Designing a minibinder against the THUMP domain of a Xylella methyltransferase

The target is the THUMP domain of ribosomal RNA large subunit methyltransferase K/L from Xylella fastidiosa: DAQRLVLWSRLASRVLWPLAAFACADEDALYAGVAALPWVEHVLPGQTLAVDAHVSGEAITHARYAAQRVKDAVVDTLRDAGVVRPSVDVEHPDVRLNLSLRKGRATLSVDL

The starting binder has 82 residues: GGPKVKDIKQDKDGEILFLLYDELPSTAAAEKIVKKYPKVKSVYIILQDENGDERDVELKREELSEYEIYLNENNELKKRPQ

In silico complex, binder last:
């Protein structure tokens, strides 16, 4: 029910739920890997979005830029599907994504 | 003088500039760079230490002349009016 979903969502904000893992050697691979997901199933219309990133590597050297590329891919996918663009809310997002880039692999998760 | 920018990136539309530093810059120095990018509406100033730990702050283009940036007691990068 709605009450249980709301409470679970609050508790799950401390739990990462994996969405994808893919080979990621550069910015284009990051964008493509993220854009391959069916974002209409993960971001409801009107929901706000934030992306946290943790990066190590040579081709993508700073986390804020990596986070921007993820956000770009999500927004582009939603726009291409005809969905109203989500707003970004760093402090209290409806959907918080976590990107980990290590050793040429990307792991993308939802922070429930 | 002053710290040199280590890397410059733009978002896909060229409206957001990402400036990577290893030492805290002034907003005046950042503004000088942003002037070379007429489409840019905002900038992230990103400070990365020797351990790779990263912090950042976003400034709108017009804020570069009105705000300064600093590290607070929690080592977070913040902006405040000059």

The site is a mostly helical stretch of the target, from the loop residues T61 and H62 through R64, Y65 and Q68 to the acidic D72 and D76. The binder meets it with four strands and a loop. Binder F18 lies against target R64, Y65 and Q68, while binder Y44, I46 and D56 gather around that same arginine. Binder K9, L20 and E54 rest on target H62, and the loop carrying binder D11 and K12 reaches along the helix toward the acids.

All structures and binding effects here come from computation, not experiment. Each design makes one substitution in the current lead, which at first is the starting binder.

What happens when K12W puts a tryptophan in the binder's loop?

Prediction: K12W is far inferior by the score. The lysine lies against target D72 and D76 and forms a salt bridge with D76, whereas the tryptophan variant cannot be placed reliably on the target. A bulky aromatic ring probably suits this charged patch poorly.

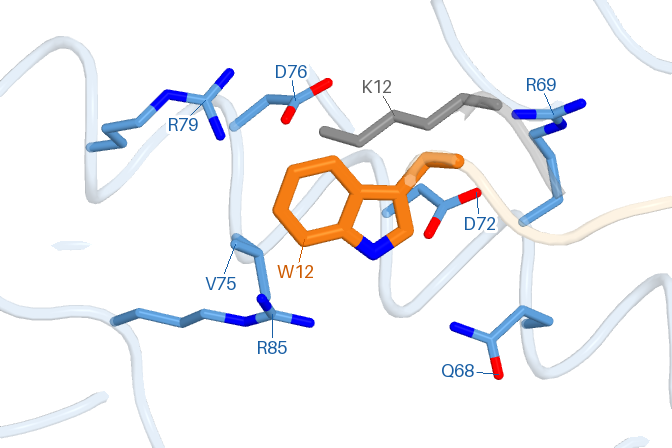
K12W near target D72, D76 and R79, with the old side chain in gray, the new one in orange and target residues in blue. Each close-up shows one of several predicted models, with close polar atoms joined by dashes; the text follows the consensus of the predictions, so the two can differ.

How does I46F, on the binder's third strand, fare?

Prediction: I46F is expected to impair binding severely. Isoleucine fits against target H62 and R64, and with phenylalanine no convincing binding arrangement emerges. The space may be too tight for a rigid ring.

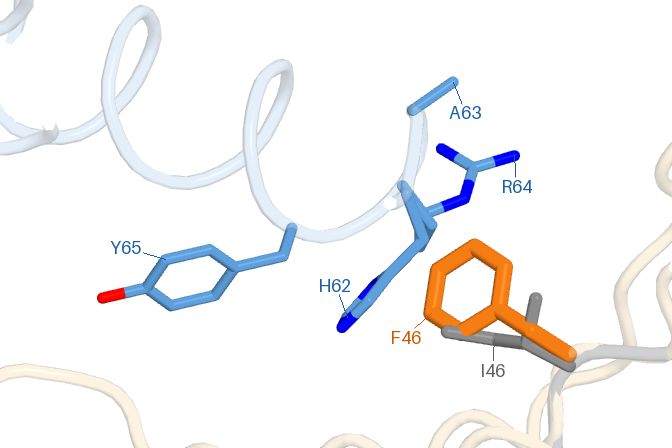
I46F, overlaid on the earlier design's pose, beside target H62, R64 and Y65.

What does F18D do on the binder's second strand?

Prediction: By the score, this design is far inferior. The ring's packing against target R64, Y65 and Q68 gives way to an uncertain pose. Aspartate could in principle pair with the arginine, but that apparently cannot replace a nonpolar surface.

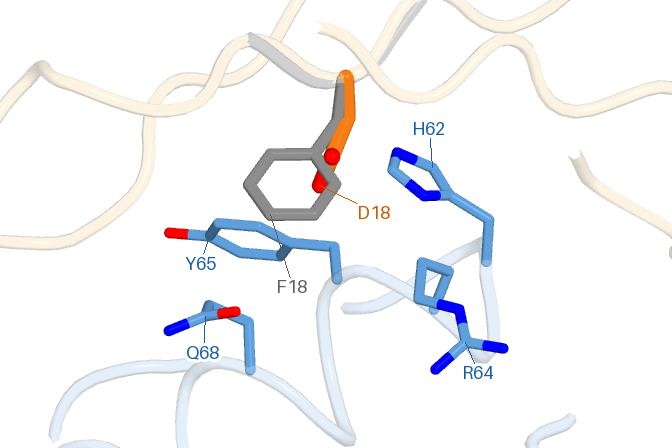
F18D, superimposed on the earlier design's pose, with target R64, Y65 and Q68.

And Q10L, on the binder's first strand?

Prediction: Q10L is about level with the current lead and is not kept. Glutamine only grazes target Y65, and leucine does the same, so the added hydrophobic surface seems to go unused.

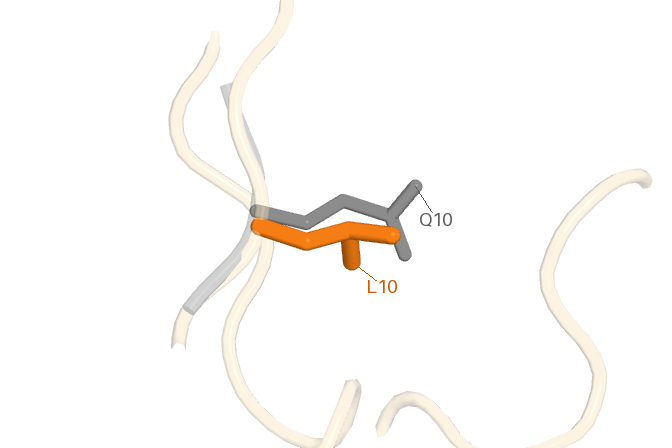
Q10L, with no target residue near enough to show.

Suppose K12R trades one positive side chain for another in the binder's loop. What follows?

Prediction: Modelled binding is essentially unchanged, and lysine stays. Arginine preserves the salt bridge to target D76 and makes a backbone hydrogen bond to D72. Like lysine, though, it brings a positive charge close to target R79, so attraction and repulsion probably balance much as before.

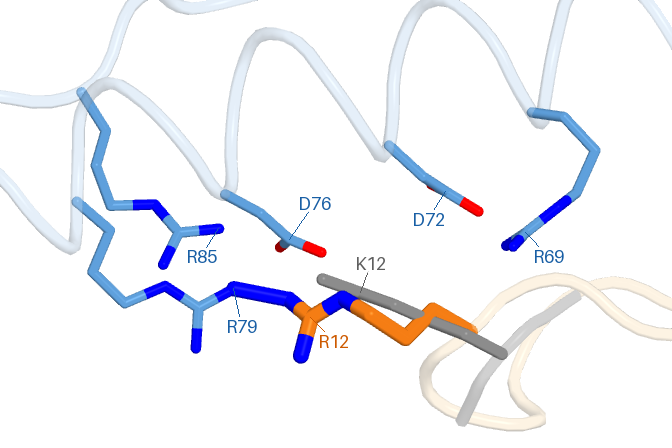
K12R among target D72, D76 and R79.

Does G2L, near the binder's amino terminus, make a difference?

Prediction: The score hardly moves, and the substitution is set aside. Neither glycine nor leucine makes lasting contact with the target from this loop.

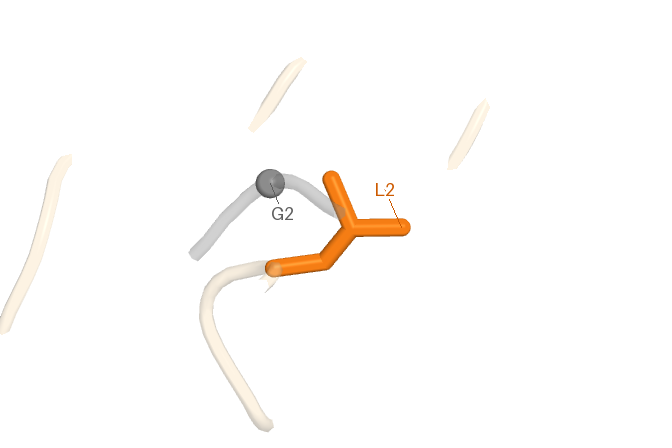
G2L, with no target residue within drawing range.

What comes of Y44L on the binder's third strand?

Prediction: Y44L is predicted to impair binding greatly. Tyrosine rests against target R64, while the leucine variant has no dependable pose. Aromatic rings can stack with arginine's flat guanidinium group, which may be why an aliphatic side chain does not serve here.

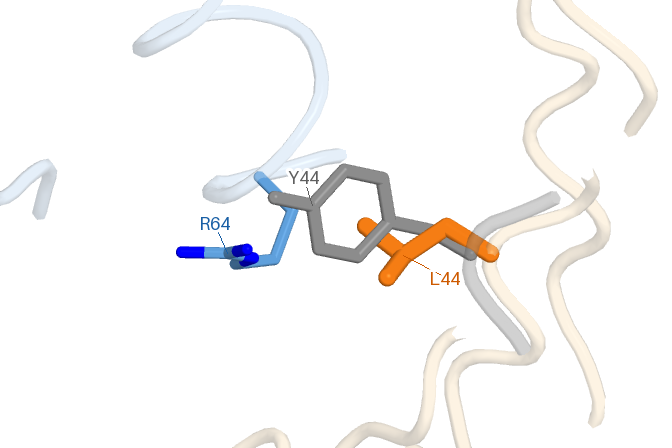
Y44L next to target R64.

How does the binder respond to D7F on its first strand?

Prediction: D7F is inferior by the score. Aspartate only brushes target T61 and H62, yet with phenylalanine the binder's placement becomes doubtful. Such faint contacts do not explain the loss.

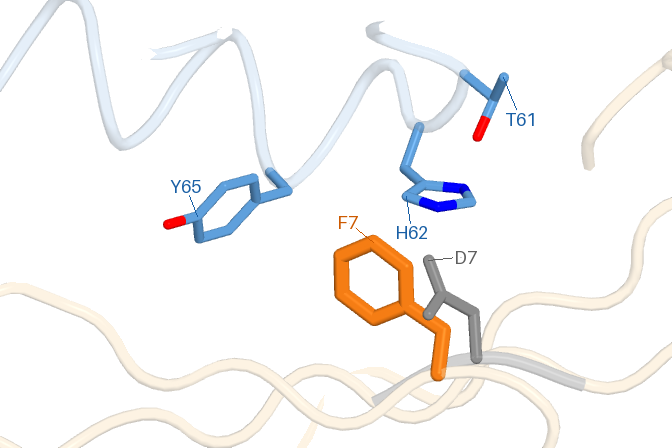
D7F with target T61, H62 and Y65.

What about K9N, further along that strand?

Prediction: This substitution is expected to impair binding. Lysine forms a salt bridge with target E27 and lies along H62 and Y65, and with asparagine the complex is no longer modelled with confidence. The shorter, neutral side chain presumably gives up both reach and charge pairing.

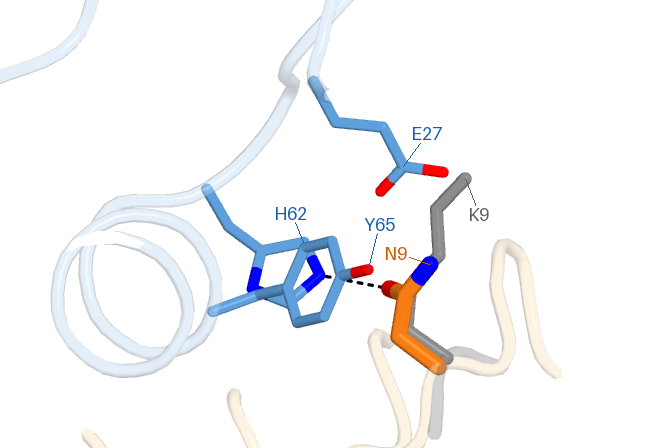
K9N with target E27, H62 and Y65.

Where does F18I, on the binder's second strand, leave us?

Prediction: F18I is superior by the score, and this design becomes the current lead. Isoleucine covers the same target R64, Y65 and Q68, but the binder shifts. Binder D7 gains a hydrogen bond to target Y65, binder D11 gains a salt bridge to target K71 while nearing the like charge of D72, and binder K12 is no longer close to target R79.

In exchange, binder I46 leaves target H62, and binder Q48 loses its hydrogen bond to the backbone of target T61. A smaller side chain that remains nonpolar seems to let the whole interface settle differently.

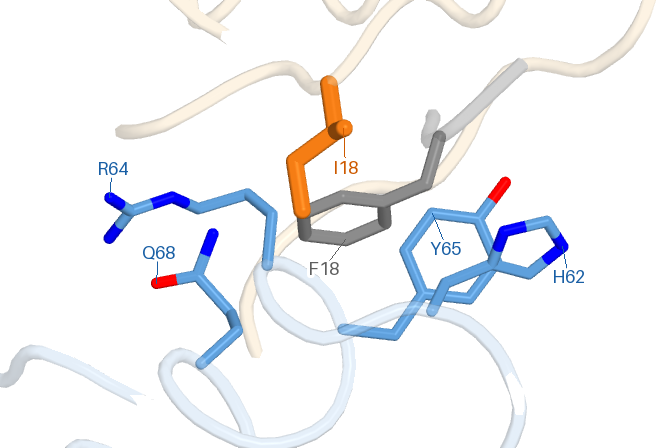
F18I against target R64, Y65 and Q68.

With I18 in place, what does D7F do to the binder?

Prediction: Here D7F is far inferior by the score. The aspartate now hydrogen bonds to target Y65, which a phenylalanine side chain cannot do, and the variant finds no clear pose. That bond may explain why the substitution costs more than it does in the starting binder.

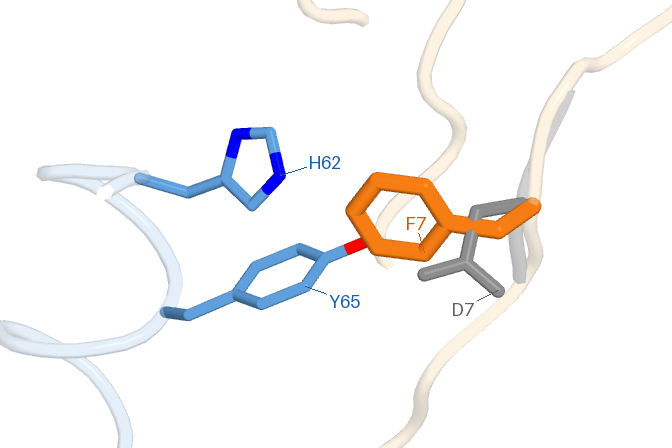
D7F, laid over the earlier design's pose, near target H62 and Y65.

What if D56E lengthens an acidic side chain on the binder's fourth strand?

Prediction: D56E is predicted to improve binding, and it joins F18I in the current lead. Both acids form a salt bridge with target R64, and elsewhere binder I16 loses its packing against target Q68. Glutamate's extra reach may give a better pairing geometry, though the contacts alone do not account for the gain.

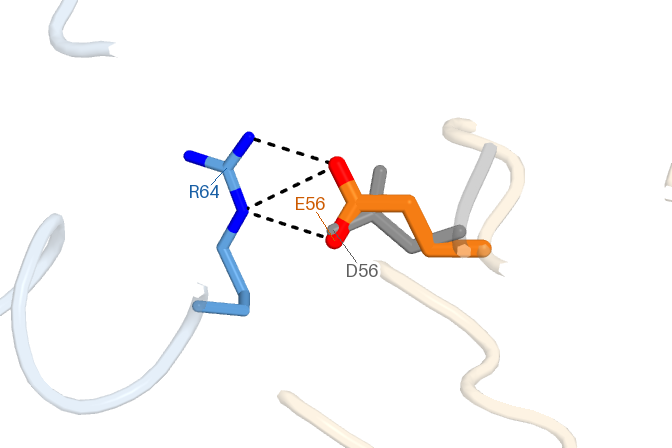
D56E beside target R64.

How does Q10V fare on the binder's first strand?

Prediction: It is comparable by the score and is not carried forward. In the current lead, glutamine makes a backbone hydrogen bond to target Q68, which valine merely skims. As with leucine, the side chain here appears to matter little.

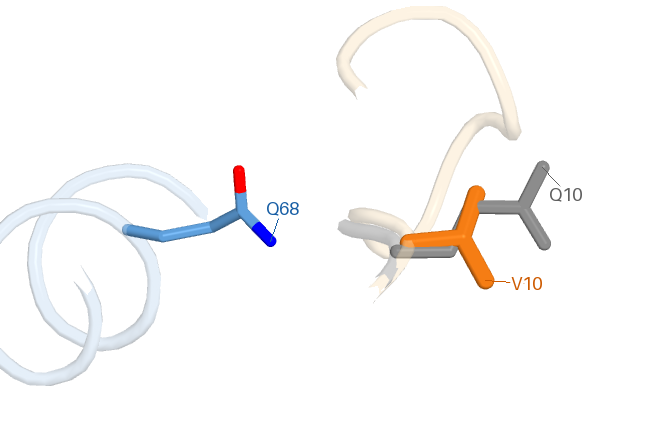
Q10V near target Q68.

What is the effect of I18K on the binder's second strand?

Prediction: Modelled binding is sharply impaired. Isoleucine nestles against target R64, Y65 and Q68, but the lysine variant has no trustworthy placement. With both aspartate and lysine disfavored, this position most likely needs nonpolar packing.

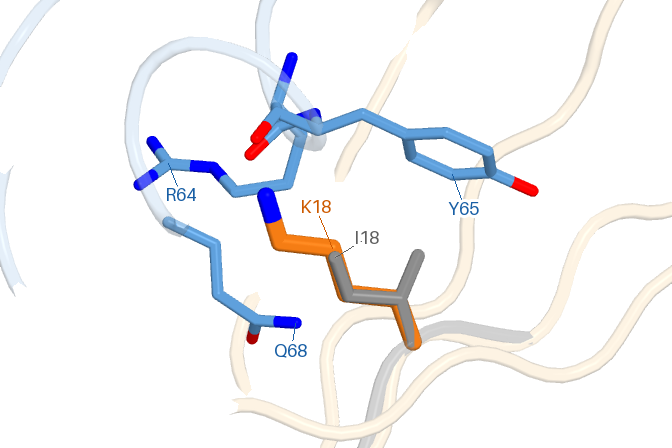
I18K, overlaid on the earlier design's pose, with target R64, Y65 and Q68.

And if Y44D places an acid on the binder's third strand?

Prediction: The design is far inferior by the score. Tyrosine by now both hydrogen bonds to target R64 and packs against it, and aspartate leaves the pose unresolved. Together with Y44L, this suggests that neither charge nor hydrophobicity alone replaces the phenol ring.

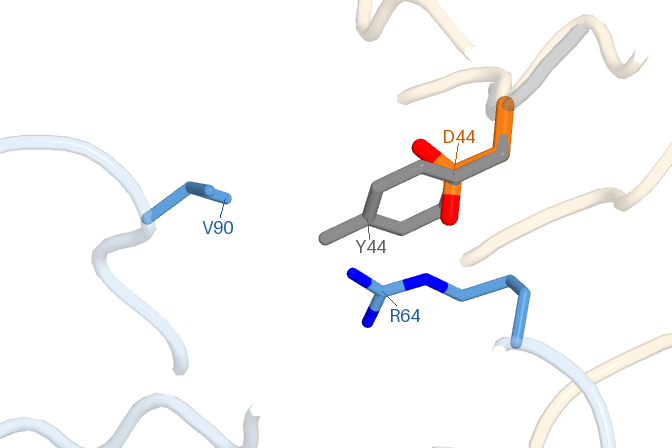
Y44D, superimposed on the earlier design's pose, with target R64 and V90.

What does D11S do in the binder's loop?

Prediction: D11S is expected to impair binding heavily. Aspartate lies against target Q68 and K71 and forms a salt bridge with K71, while serine yields no reliable complex. Losing that bridge probably outweighs any relief from the nearby negative charge of target D72.

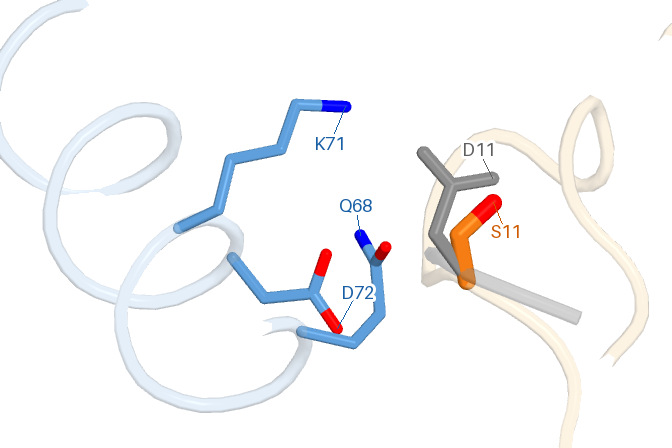
D11S with target Q68, K71 and D72.

What happens next door in the binder, with K12N?

Prediction: K12N is superior by the score and enters the current lead. Asparagine gives up the salt bridge to target D76 but hydrogen bonds to both R69 and D76, keeping the packing and backbone hydrogen bond at D72. Elsewhere, binder D13 approaches the like charge of target D76, binder Q10 loses its backbone hydrogen bond to target Q68, and binder E58 parts from target V90.

Set beside tryptophan and arginine, the result suggests that this patch of mixed charges prefers a compact, neutral group able to donate and accept hydrogen bonds.

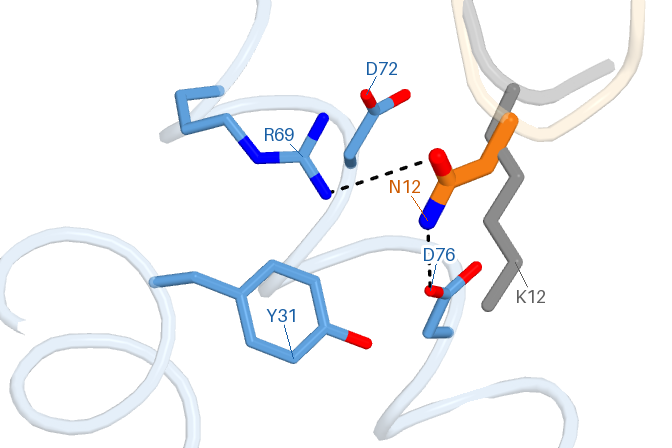
K12N among target Y31, R69, D72 and D76.

Does Q48E, on the binder's third strand, change anything?

Prediction: Binding is computed to stay about the same, so glutamine remains. Either residue makes only glancing contact with target H62, apparently too little for the charge to count.

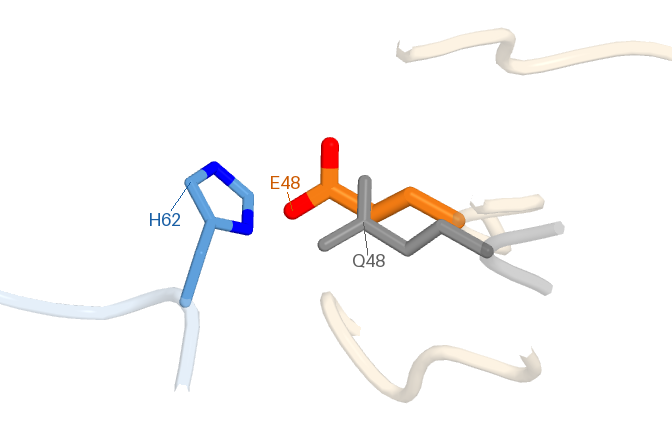
Q48E near target H62.

How does D11N, an amide for an acid in the binder's loop, turn out?

Prediction: By the score, D11N is far inferior. Aspartate touches target Q68 and pairs with K71, whereas the asparagine variant cannot be positioned with confidence. Since asparagine keeps nearly the same shape, this points more directly than D11S to the negative charge as what matters.

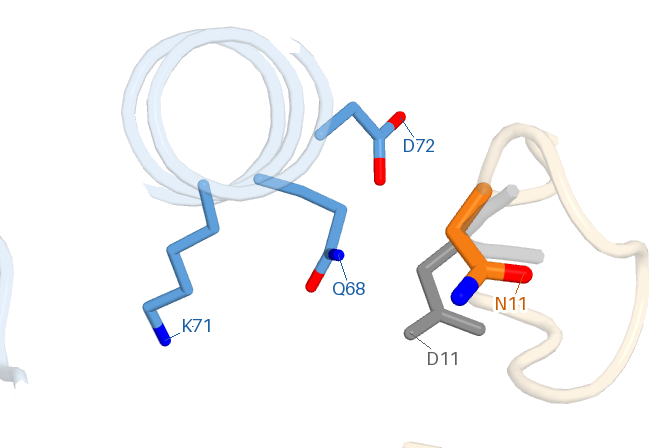
D11N with target Q68, K71 and D72.

The best design overall carries F18I, D56E and K12N. It is far superior to the starting binder by the score, and its interface is predicted with confidence. Its sequence is: GGPKVKDIKQDNDGEILILLYDELPSTAAAEKIVKKYPKVKSVYIILQDENGDEREVELKREELSEYEIYLNENNELKKRPQ

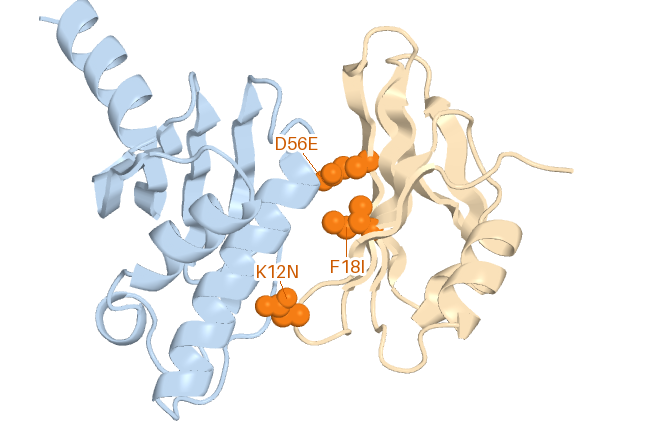
The whole final complex, with the target in pale blue, the binder in pale orange and the side chains changed by K12N, F18I and D56E as orange spheres.

So what does this target want from a binder? Around target R64, Y65 and Q68, the predictions favor moderately sized nonpolar side chains, with isoleucine preferred to phenylalanine at binder positions 18 and 46. They also favor meeting target R64 with a tyrosine at binder position 44 and an acid at 56, preferably glutamate. Binder D7 and K9 engage target Y65, while binder L20 and E54 contact target H62, although those last two positions are untested.

In the binder's loop, the predictions favor a negative charge at position 11 for target K71, and a small neutral amide at 12 for target R69, D72 and D76. Binder D13 and E15, also untested, form modelled salt bridges with target R85, and D13 pairs with target R79 as well.

The predictions argue against either charge at binder position 18, bulky aromatics at 7, 12 or 46, and removal of the ring at 44 or the charges at 9 and 11. The substitutions tried at the peripheral positions 2, 10 and 48 leave predicted binding much as it is.